The target was fluorescence recovery protein (RFP) from an Acidobacteriota bacterium.

Target sequence: MPSLASGPGRGYDAAANLKWSSAEKAIARKAFDQALQRELEAVMTETKKRAAKIQRASDLWDLEHYLTGRRSQIDQQFDYRYSVLIQVFSDLVHGGRLSEQELQGLDEDKLGLIRHYAAFLVADSC

Starting binder sequence: MAAARELTDEEIEARYRASFDLALRLMDDDGSVENAAIFAVWGVLRWQRLLNPRSGVRIDREQLRRIDRRMRRELLREYERERAQ

Backbone model:
């Protein structure tokens, strides 16, 4: 993948300037996969619950809409590219799918960015 | 769904500045003003992501890069001037 840090608009590409060591890549992969597993398990649990409650045909379409929405959300949230992993991990920490402890071993500049952006996400009301 | 609406430069700039100001406030003593600009961009992209799937509102990527470059320089200079006074 071309480096996002290579051109004008360094703010847009800032996370791409961070280097990821082999040890950090292993930590990142494990944390990402664990968060994704938790999310998928939550979807499976809710799907079984909704399926058990099907009484009318409209319940089928409600279940379809739920799955479609969750698939879209997961596709947008779980993006494993090193150029965006800081944002991804910050979102996952903010959403409670990942703890900062699971990211221990990443360089402190990465942990600091994740921590501060997660705090920003808490404060940023839509 | 209605056709997607592109955001104007002014709409993106307003969100950028709001995100920058919030990020800077949260990064007081050891905050990097450069990190505040980074969070402004990330905040705009996240804002667009939240709007795009449901509202049809979108941001052109090249538009954002241009705005980020200009706003980042302007806001960093303003920050530096305020600290020098």
């Amino acid at each position: 993948m071309p480096s996002l840090a290579s051109g004008p608009g360094r703010g847009y590409d800032a996370a791409a300037n961070l280097k990821w060591s082999s040890a950090e890549k292993a930590i990142a992969r494990k944390a990402f996969d664990q968060a994704l597993q938790r999310e998928l398990e939550a979807v499976m649990t809710e799907t079984k619950k909704r399926a058990a409650k099907i009484q009318r045909a409209s319940d089928l379409w409600d279940l379809e809409h739920y799955l479609t929405g969750r698939r879209s959300q997961i596709d947008q949230q779980f993006d494993y590219r090193y150029s965006v992993l800081i944002q991804v991990f910050s979102d996952l920490v903010h959403g409670g799918r990942l703890s900062e402890q699971e990211l221990q071993g990443l360089d402190e500049d990465k942990l600091g960015l994740i921590r501060h952006y997660a705090a920003f996400l808490v404060a940023d009301s839509c | 769904m209605a056709a997607a609406r592109e955001l104007t430069d002014e709409e993106i700039e307003a969100r950028y500045r709001a995100s920058f100001d919030l990020a800077l406030r949260l990064m007081d003593d050891d905050g990097s003003v450069e990190n505040a600009a980074i969070f402004a961009v990330w905040g705009v992209l996240r804002w667009q992501r939240l709007l795009n799937p449901r509202s049809g509102v979108r941001i052109d990527r090249e538009q954002l890069r241009r705005i980020d470059r200009r706003m980042r320089r302007e806001l960093l200079r303003e920050y530096e001037r305020e600290r020098a006074q």

All structures and outcomes described here were computed, not measured.

## Mutant 1

Binder helix 1 received glutamine in place of Arg15, which formed a salt bridge with target Asp124, and methionine in place of Ala23, which contacted target Phe120. The pair seemed strongly unfavorable to predicted binding and was discarded. No reliable complex emerged, perhaps because of lost charge pairing or crowding by methionine.

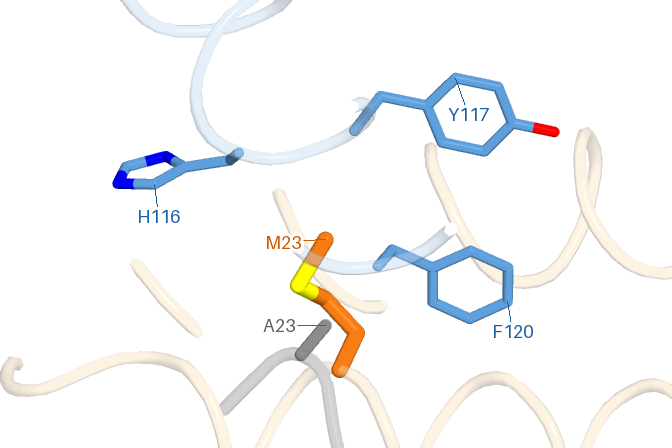
Methionine in place of Ala23 near target His116, Tyr117 and Phe120, with the old side chain gray, the new orange and target residues blue. The close-ups each come from a single predicted structure, whose polar contacts are dashed; some don't hold up in repeat predictions, and the text doesn't count them.

## Mutant 2

Helix 2 received valine in place of Leu45, which lay against target Tyr12, and phenylalanine in place of Pro53, which grazed target Gln76. Predicted affinity decreased sharply, and the starting design remained the incumbent. The binding mode was uncertain; shortening one side chain or enlarging the other may have spoiled the fit.

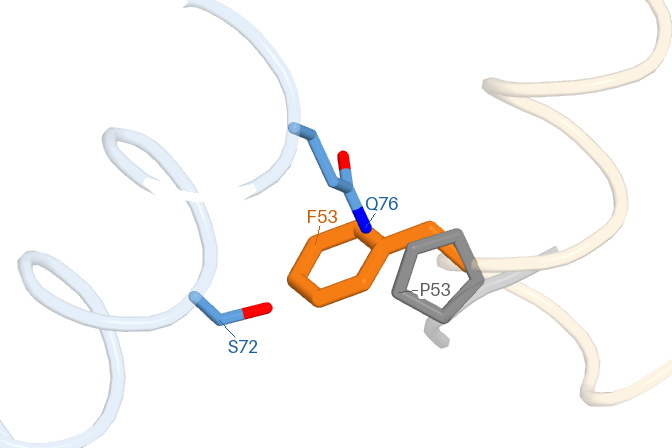
Phenylalanine in place of Pro53, overlaid on the earlier pose near target Ser72 and Gln76.

## Mutant 3

This mutant carried aspartate in place of Ala23, valine in place of Phe39, lysine in place of Arg49 and glutamate in place of Arg72. Ala23 had contacted target Phe120, and Phe39 target Leu113, His116, Tyr117 and Phe120. Arg49 had met target Gln76 and Asp91, and Arg72 target Arg10. The result was a large predicted affinity loss, and the incumbent stood. The binder could not be placed reliably, possibly because a carboxylate suited the aromatic patch poorly.

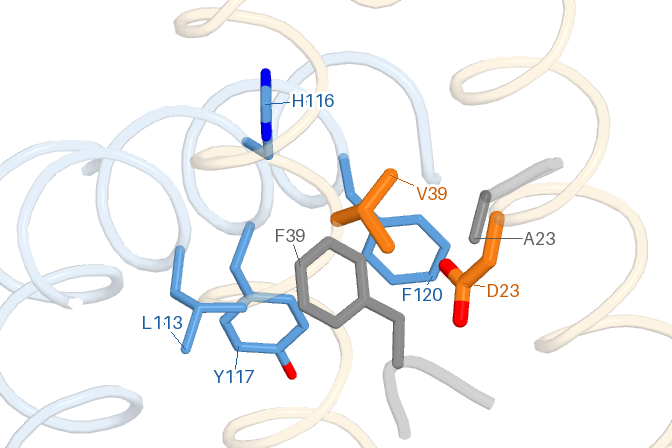
Valine in place of Phe39 and aspartate in place of Ala23, overlaid on the earlier pose near target Leu113, His116, Tyr117 and Phe120.

## Mutant 4

Tyrosine in place of Arg15, the partner of target Asp124, accompanied glutamate in place of Asp68, which hydrogen-bonded from helix 3 to the target's Gly11 backbone. Together they appeared highly unfavorable to modelled binding and were dropped. No dependable pose remained, and either polar contact could have been disrupted.

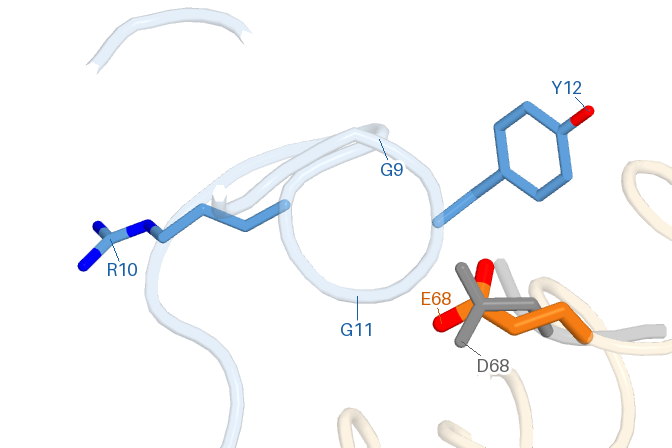
Glutamate in place of Asp68 near target Gly9, Arg10, Gly11 and Tyr12.

## Mutant 5

Helix 2 received alanine in place of Pro53, which lightly touched target Gln76. Predicted affinity increased, and this mutant became the incumbent. Alanine made the same marginal contact, leaving the gain unexplained by contacts, although it generally suits helices better than proline.

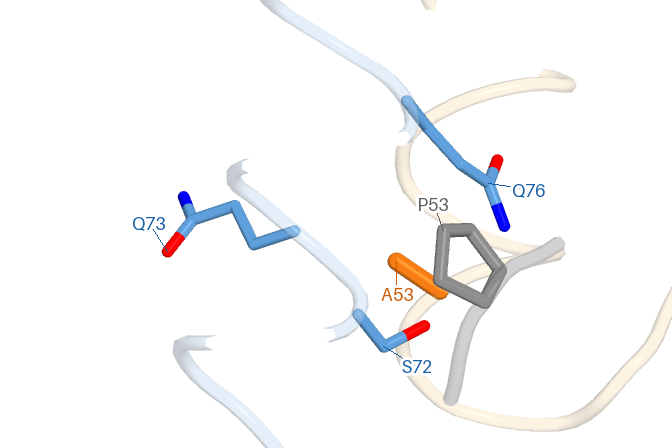
Alanine in place of Pro53 near target Ser72, Gln73 and Gln76, with the old binder overlaid on the new pose.

## Mutant 6

The mutations were glutamate in place of Ser19, aspartate in place of Glu34, leucine in place of Ile38 and histidine in place of Arg69. Ser19 had contacted target Phe120, Glu34 had brushed target Ala5, and Ile38 had met target Leu4, Ala5 and Ala14; Arg69 lacked a stable partner. A large predicted affinity loss ruled the set out. In a different pose, Glu19 contacted target Phe120 and hydrogen-bonded to target His116, while the other three made no lasting contact. Lost packing at position 38 may have contributed.

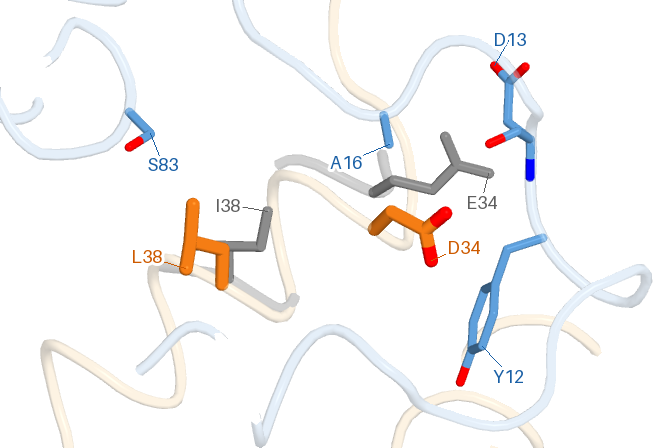
Leucine in place of Ile38 and aspartate in place of Glu34, with target Tyr12, Asp13, Ala16 and Ser83 and the old binder overlaid on the new pose.

## Mutant 7

Helix 2 received glutamine in place of Val41, which touched target Gly11 and Tyr12, and asparagine in place of Trp42, which nestled among target Leu4, Ala15, Ile86, Gln87 and Tyr117. In the incumbent, these seemed very unfavorable to predicted binding and were rejected. No credible complex formed, plausibly because small polar groups could not replace the broad nonpolar surface.

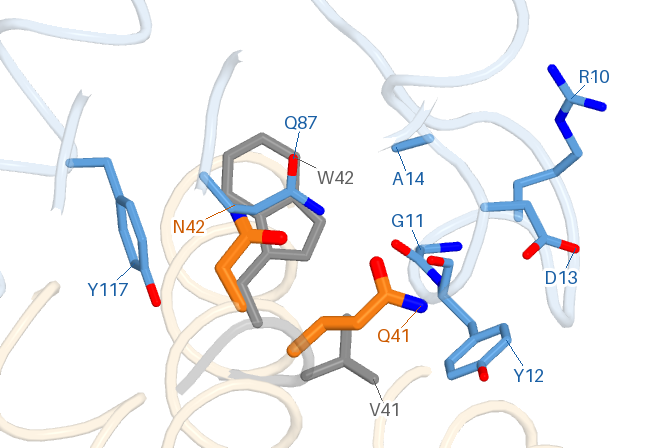
Asparagine in place of Trp42 and glutamine in place of Val41, overlaid on the earlier pose near target Gly11, Tyr12, Gln87 and Tyr117.

## Mutant 8

The sole mutation was tyrosine in place of Arg46, a helix 2 residue that paired with target Asp91 and rested against target Leu121. Computed affinity decreased greatly, and arginine was retained. The pose became unreliable, suggesting that a neutral ring could not substitute for the salt bridge.

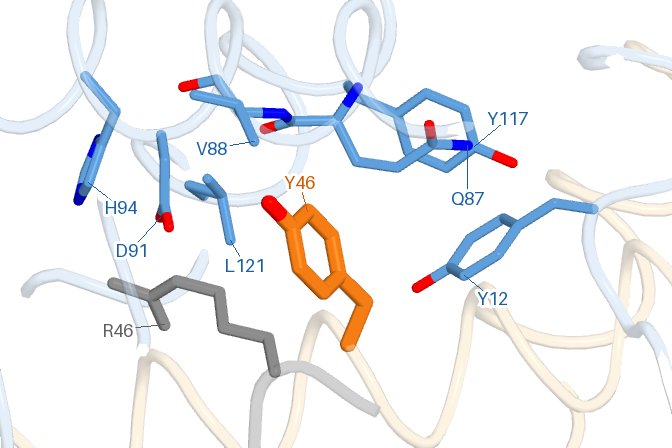
Tyrosine in place of Arg46 near target Gln87, Asp91, Tyr117 and Leu121.

## Mutant 9

This mutant combined asparagine in place of Arg15, glutamate in place of Ser19, arginine in place of Gly43 and methionine in place of Arg72. Arg15 and Ser19 had engaged target Asp124 and Phe120, respectively; Gly43 had grazed target Tyr117, and Arg72 the target's Gly9–Tyr12 segment. The predicted affinity loss was large, and none was kept. No pose was trustworthy; crowding at position 43 and loss of the Arg15 salt bridge were possible causes.

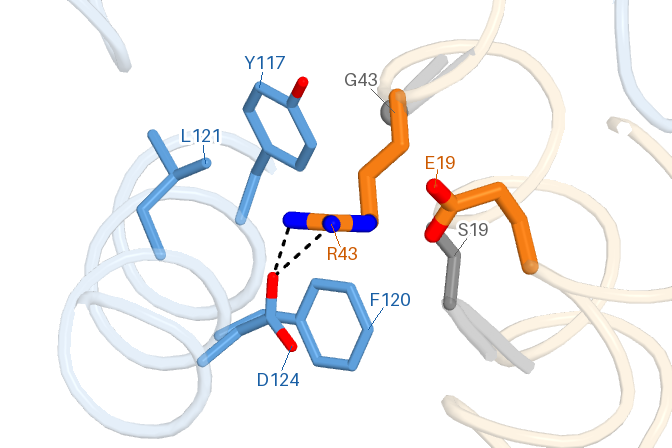
Arginine in place of Gly43 and glutamate in place of Ser19 near target Tyr117, Phe120, Leu121 and Asp124.

## Mutant 10

Helix 3 received tyrosine in place of Arg65, which contacted target Tyr12 and paired with target Asp13, and leucine in place of Arg69, which had no persistent partner. The combination appeared strongly unfavorable to predicted binding, and the incumbent stayed. Tyr65 still met target Tyr12, so the missing salt bridge was a plausible cause.

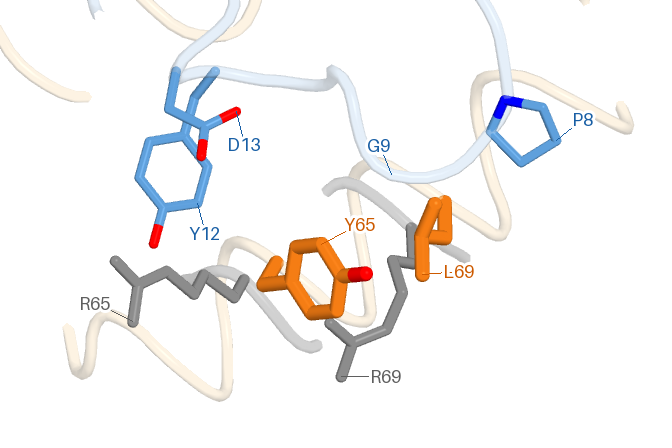
Tyrosine in place of Arg65 and leucine in place of Arg69, with target Pro8, Gly9, Tyr12 and Asp13.

## Mutant 11

Helix 2 received isoleucine in place of Phe39, alanine in place of Gly43, glutamine in place of Leu45 and lysine in place of Gln48. Phe39 had contacted target His116, Tyr117 and Phe120, Gly43 had brushed target Tyr117, and Leu45 had met target Tyr12; Gln48 lacked stable contacts. Predicted affinity increased, and all four were carried forward.

In a shifted pose, Ile39 kept its predecessor's partners, Ala43 reached target Phe120, Gln45 hydrogen-bonded to target Tyr12, and Lys48 remained unengaged. Binder Met27 gained target His116, and binder Asn35 and Trp42 gained target Leu113, while Ala23 lost target Phe120. A closer overall fit probably helped, but no mutation could be credited alone.

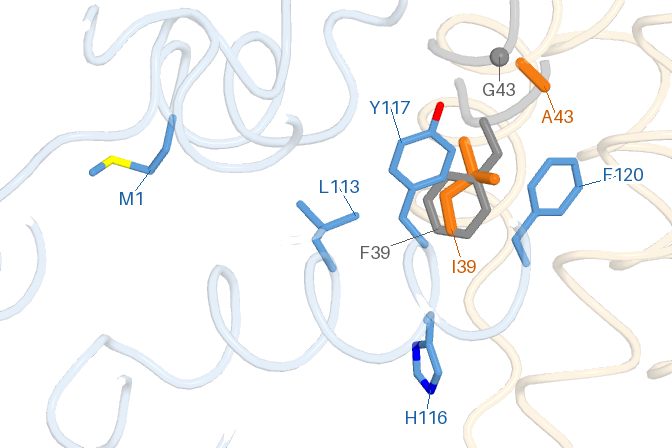
Isoleucine in place of Phe39 and alanine in place of Gly43 near target Leu113, His116, Tyr117 and Phe120.

## Mutant 12

Helix 2 carried valine in place of Ile39, glycine in place of Lys48, alanine in place of Asn52 and glycine in place of Ser55. Only Ile39 had consistently touched the target, at His116, Tyr117 and Phe120. The outcome was approximate parity in predicted affinity, leaving the incumbent unchanged. Val39 preserved those contacts, suggesting that a smaller branched side chain sufficed here. Binder Leu26 and Gln45 added packing against target Ala123 and Tyr12, respectively.

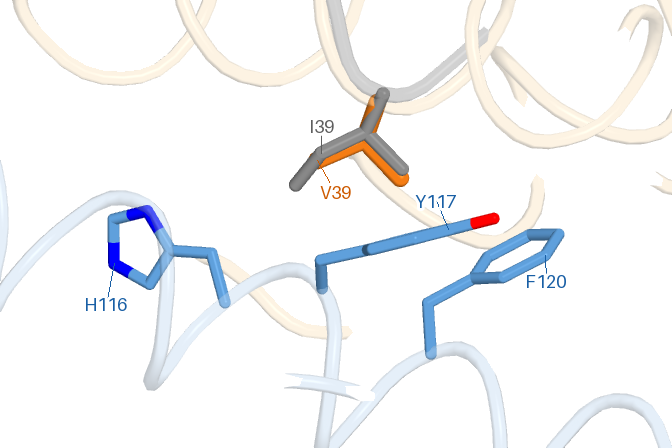
Valine in place of Ile39 near target His116, Tyr117 and Phe120.

## Mutant 13

Helix 2 received glutamate in place of Ile38, which sat against target Ala14 and Leu113. This seemed highly unfavorable to modelled binding and was discarded. The pose shifted, Glu38 merely grazed target Asp13, and binder Met27, Asn35 and Ile39 lost contacts with target His116 or Leu113, despite gains elsewhere. A charged group probably suited this nonpolar site poorly.

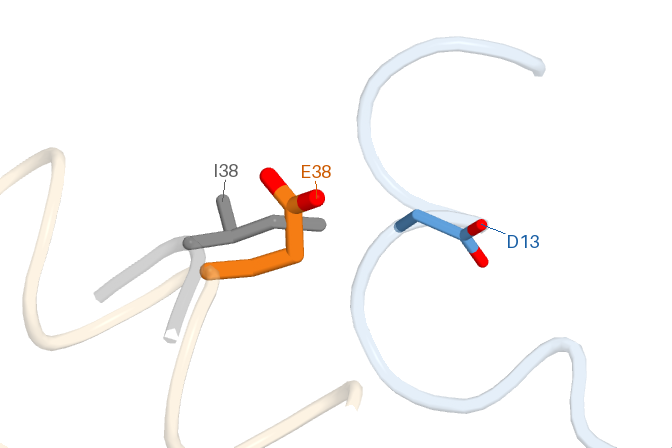
Glutamate in place of Ile38 near target Asp13, with the old binder overlaid on the new pose.

## Mutant 14

Leucine in place of Ala37 in helix 2 accompanied leucine in place of Met71 in helix 3; neither original residue steadily touched the target. Predicted affinity increased, making this the incumbent. Neither leucine engaged the target, although binder Ala23 regained target Phe120. The benefit may have been indirect, through packing within the binder.

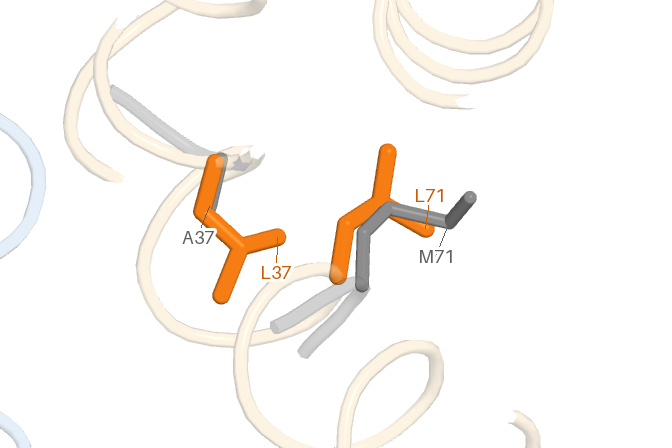
Leucine in place of both Ala37 and Met71, with no target residue close enough to draw.

## Mutant 15

This mutant had phenylalanine in place of each of Leu26, Met27 and Leu64, and glutamine in place of Ile39. Their target partners had been Phe120 and Ala123 for Leu26; His116 for Met27; Tyr12 for Leu64; and His116, Tyr117 and Phe120 for Ile39. A large predicted affinity loss left the incumbent standing. In a different pose, Phe26 and Phe27 spread along the target's His116–Ala123 stretch, Gln39 kept only target Tyr117, and Phe64 disengaged. The bulkier helix 1 may have displaced the other helices.

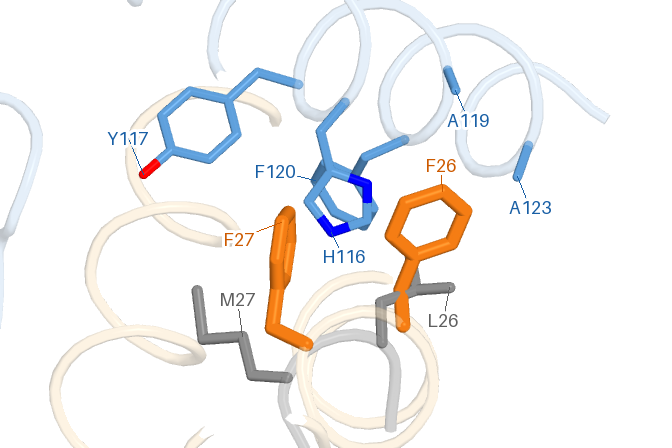
Phenylalanine in place of Leu26 and Met27 near target His116, Tyr117, Ala119, Phe120 and Ala123, with the old binder overlaid on the new pose.

## Mutant 16

Helix 1 received serine in place of Ala23, which contacted target Phe120. The mutation seemed inconsequential for predicted binding and was not retained. Ser23 hydrogen-bonded to target His116 and binder Gln45 gained packing against target Tyr12, but binder Ile38 lost target Leu113. These effects may have cancelled.

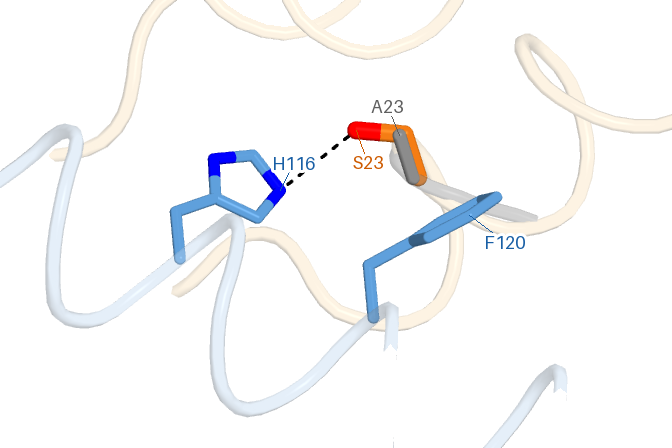
Serine in place of Ala23 near target His116 and Phe120.

## Final design and target preferences

Mutant 14 was the overall best, with predicted binding far better than that of the starting design. It carried the new residues Leu37, Ile39, Ala43, Gln45, Lys48, Ala53 and Leu71.

Final binder sequence: MAAARELTDEEIEARYRASFDLALRLMDDDGSVENALIIAVWAVQRWKRLLNARSGVRIDREQLRRIDRRLRRELLREYERERAQ

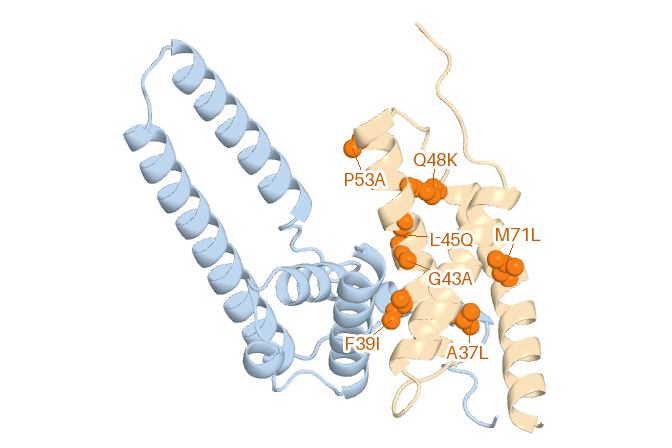
The final complex, with the target pale blue, the binder pale orange and side chains differing from the start as orange spheres.

The predictions favored a nonpolar center on binder helix 2: Ile38 against target Ala14 and Leu113, isoleucine or valine at 39 against target His116, Tyr117 and Phe120, and the large Trp42 among target Ala15, Ile86, Gln87, Leu113 and Tyr117. Binder Leu22 and Leu26, with small residues at 19, 23 and 43, surrounded target Phe120. Binder Val41, Leu64 and Arg65 lay against target Tyr12, while Gln45 and Asp68 supplied hydrogen bonds to it. Arginines at binder positions 15 and 46 complemented target Asp124 and Asp91.

Single mutations favored alanine over proline at binder position 53 and argued against glutamate at 38 or tyrosine at 46. Less certainly, because mutations came together, the predictions disfavored removing Arg15, Trp42 or Arg65, or adding bulk or charge beside target Phe120.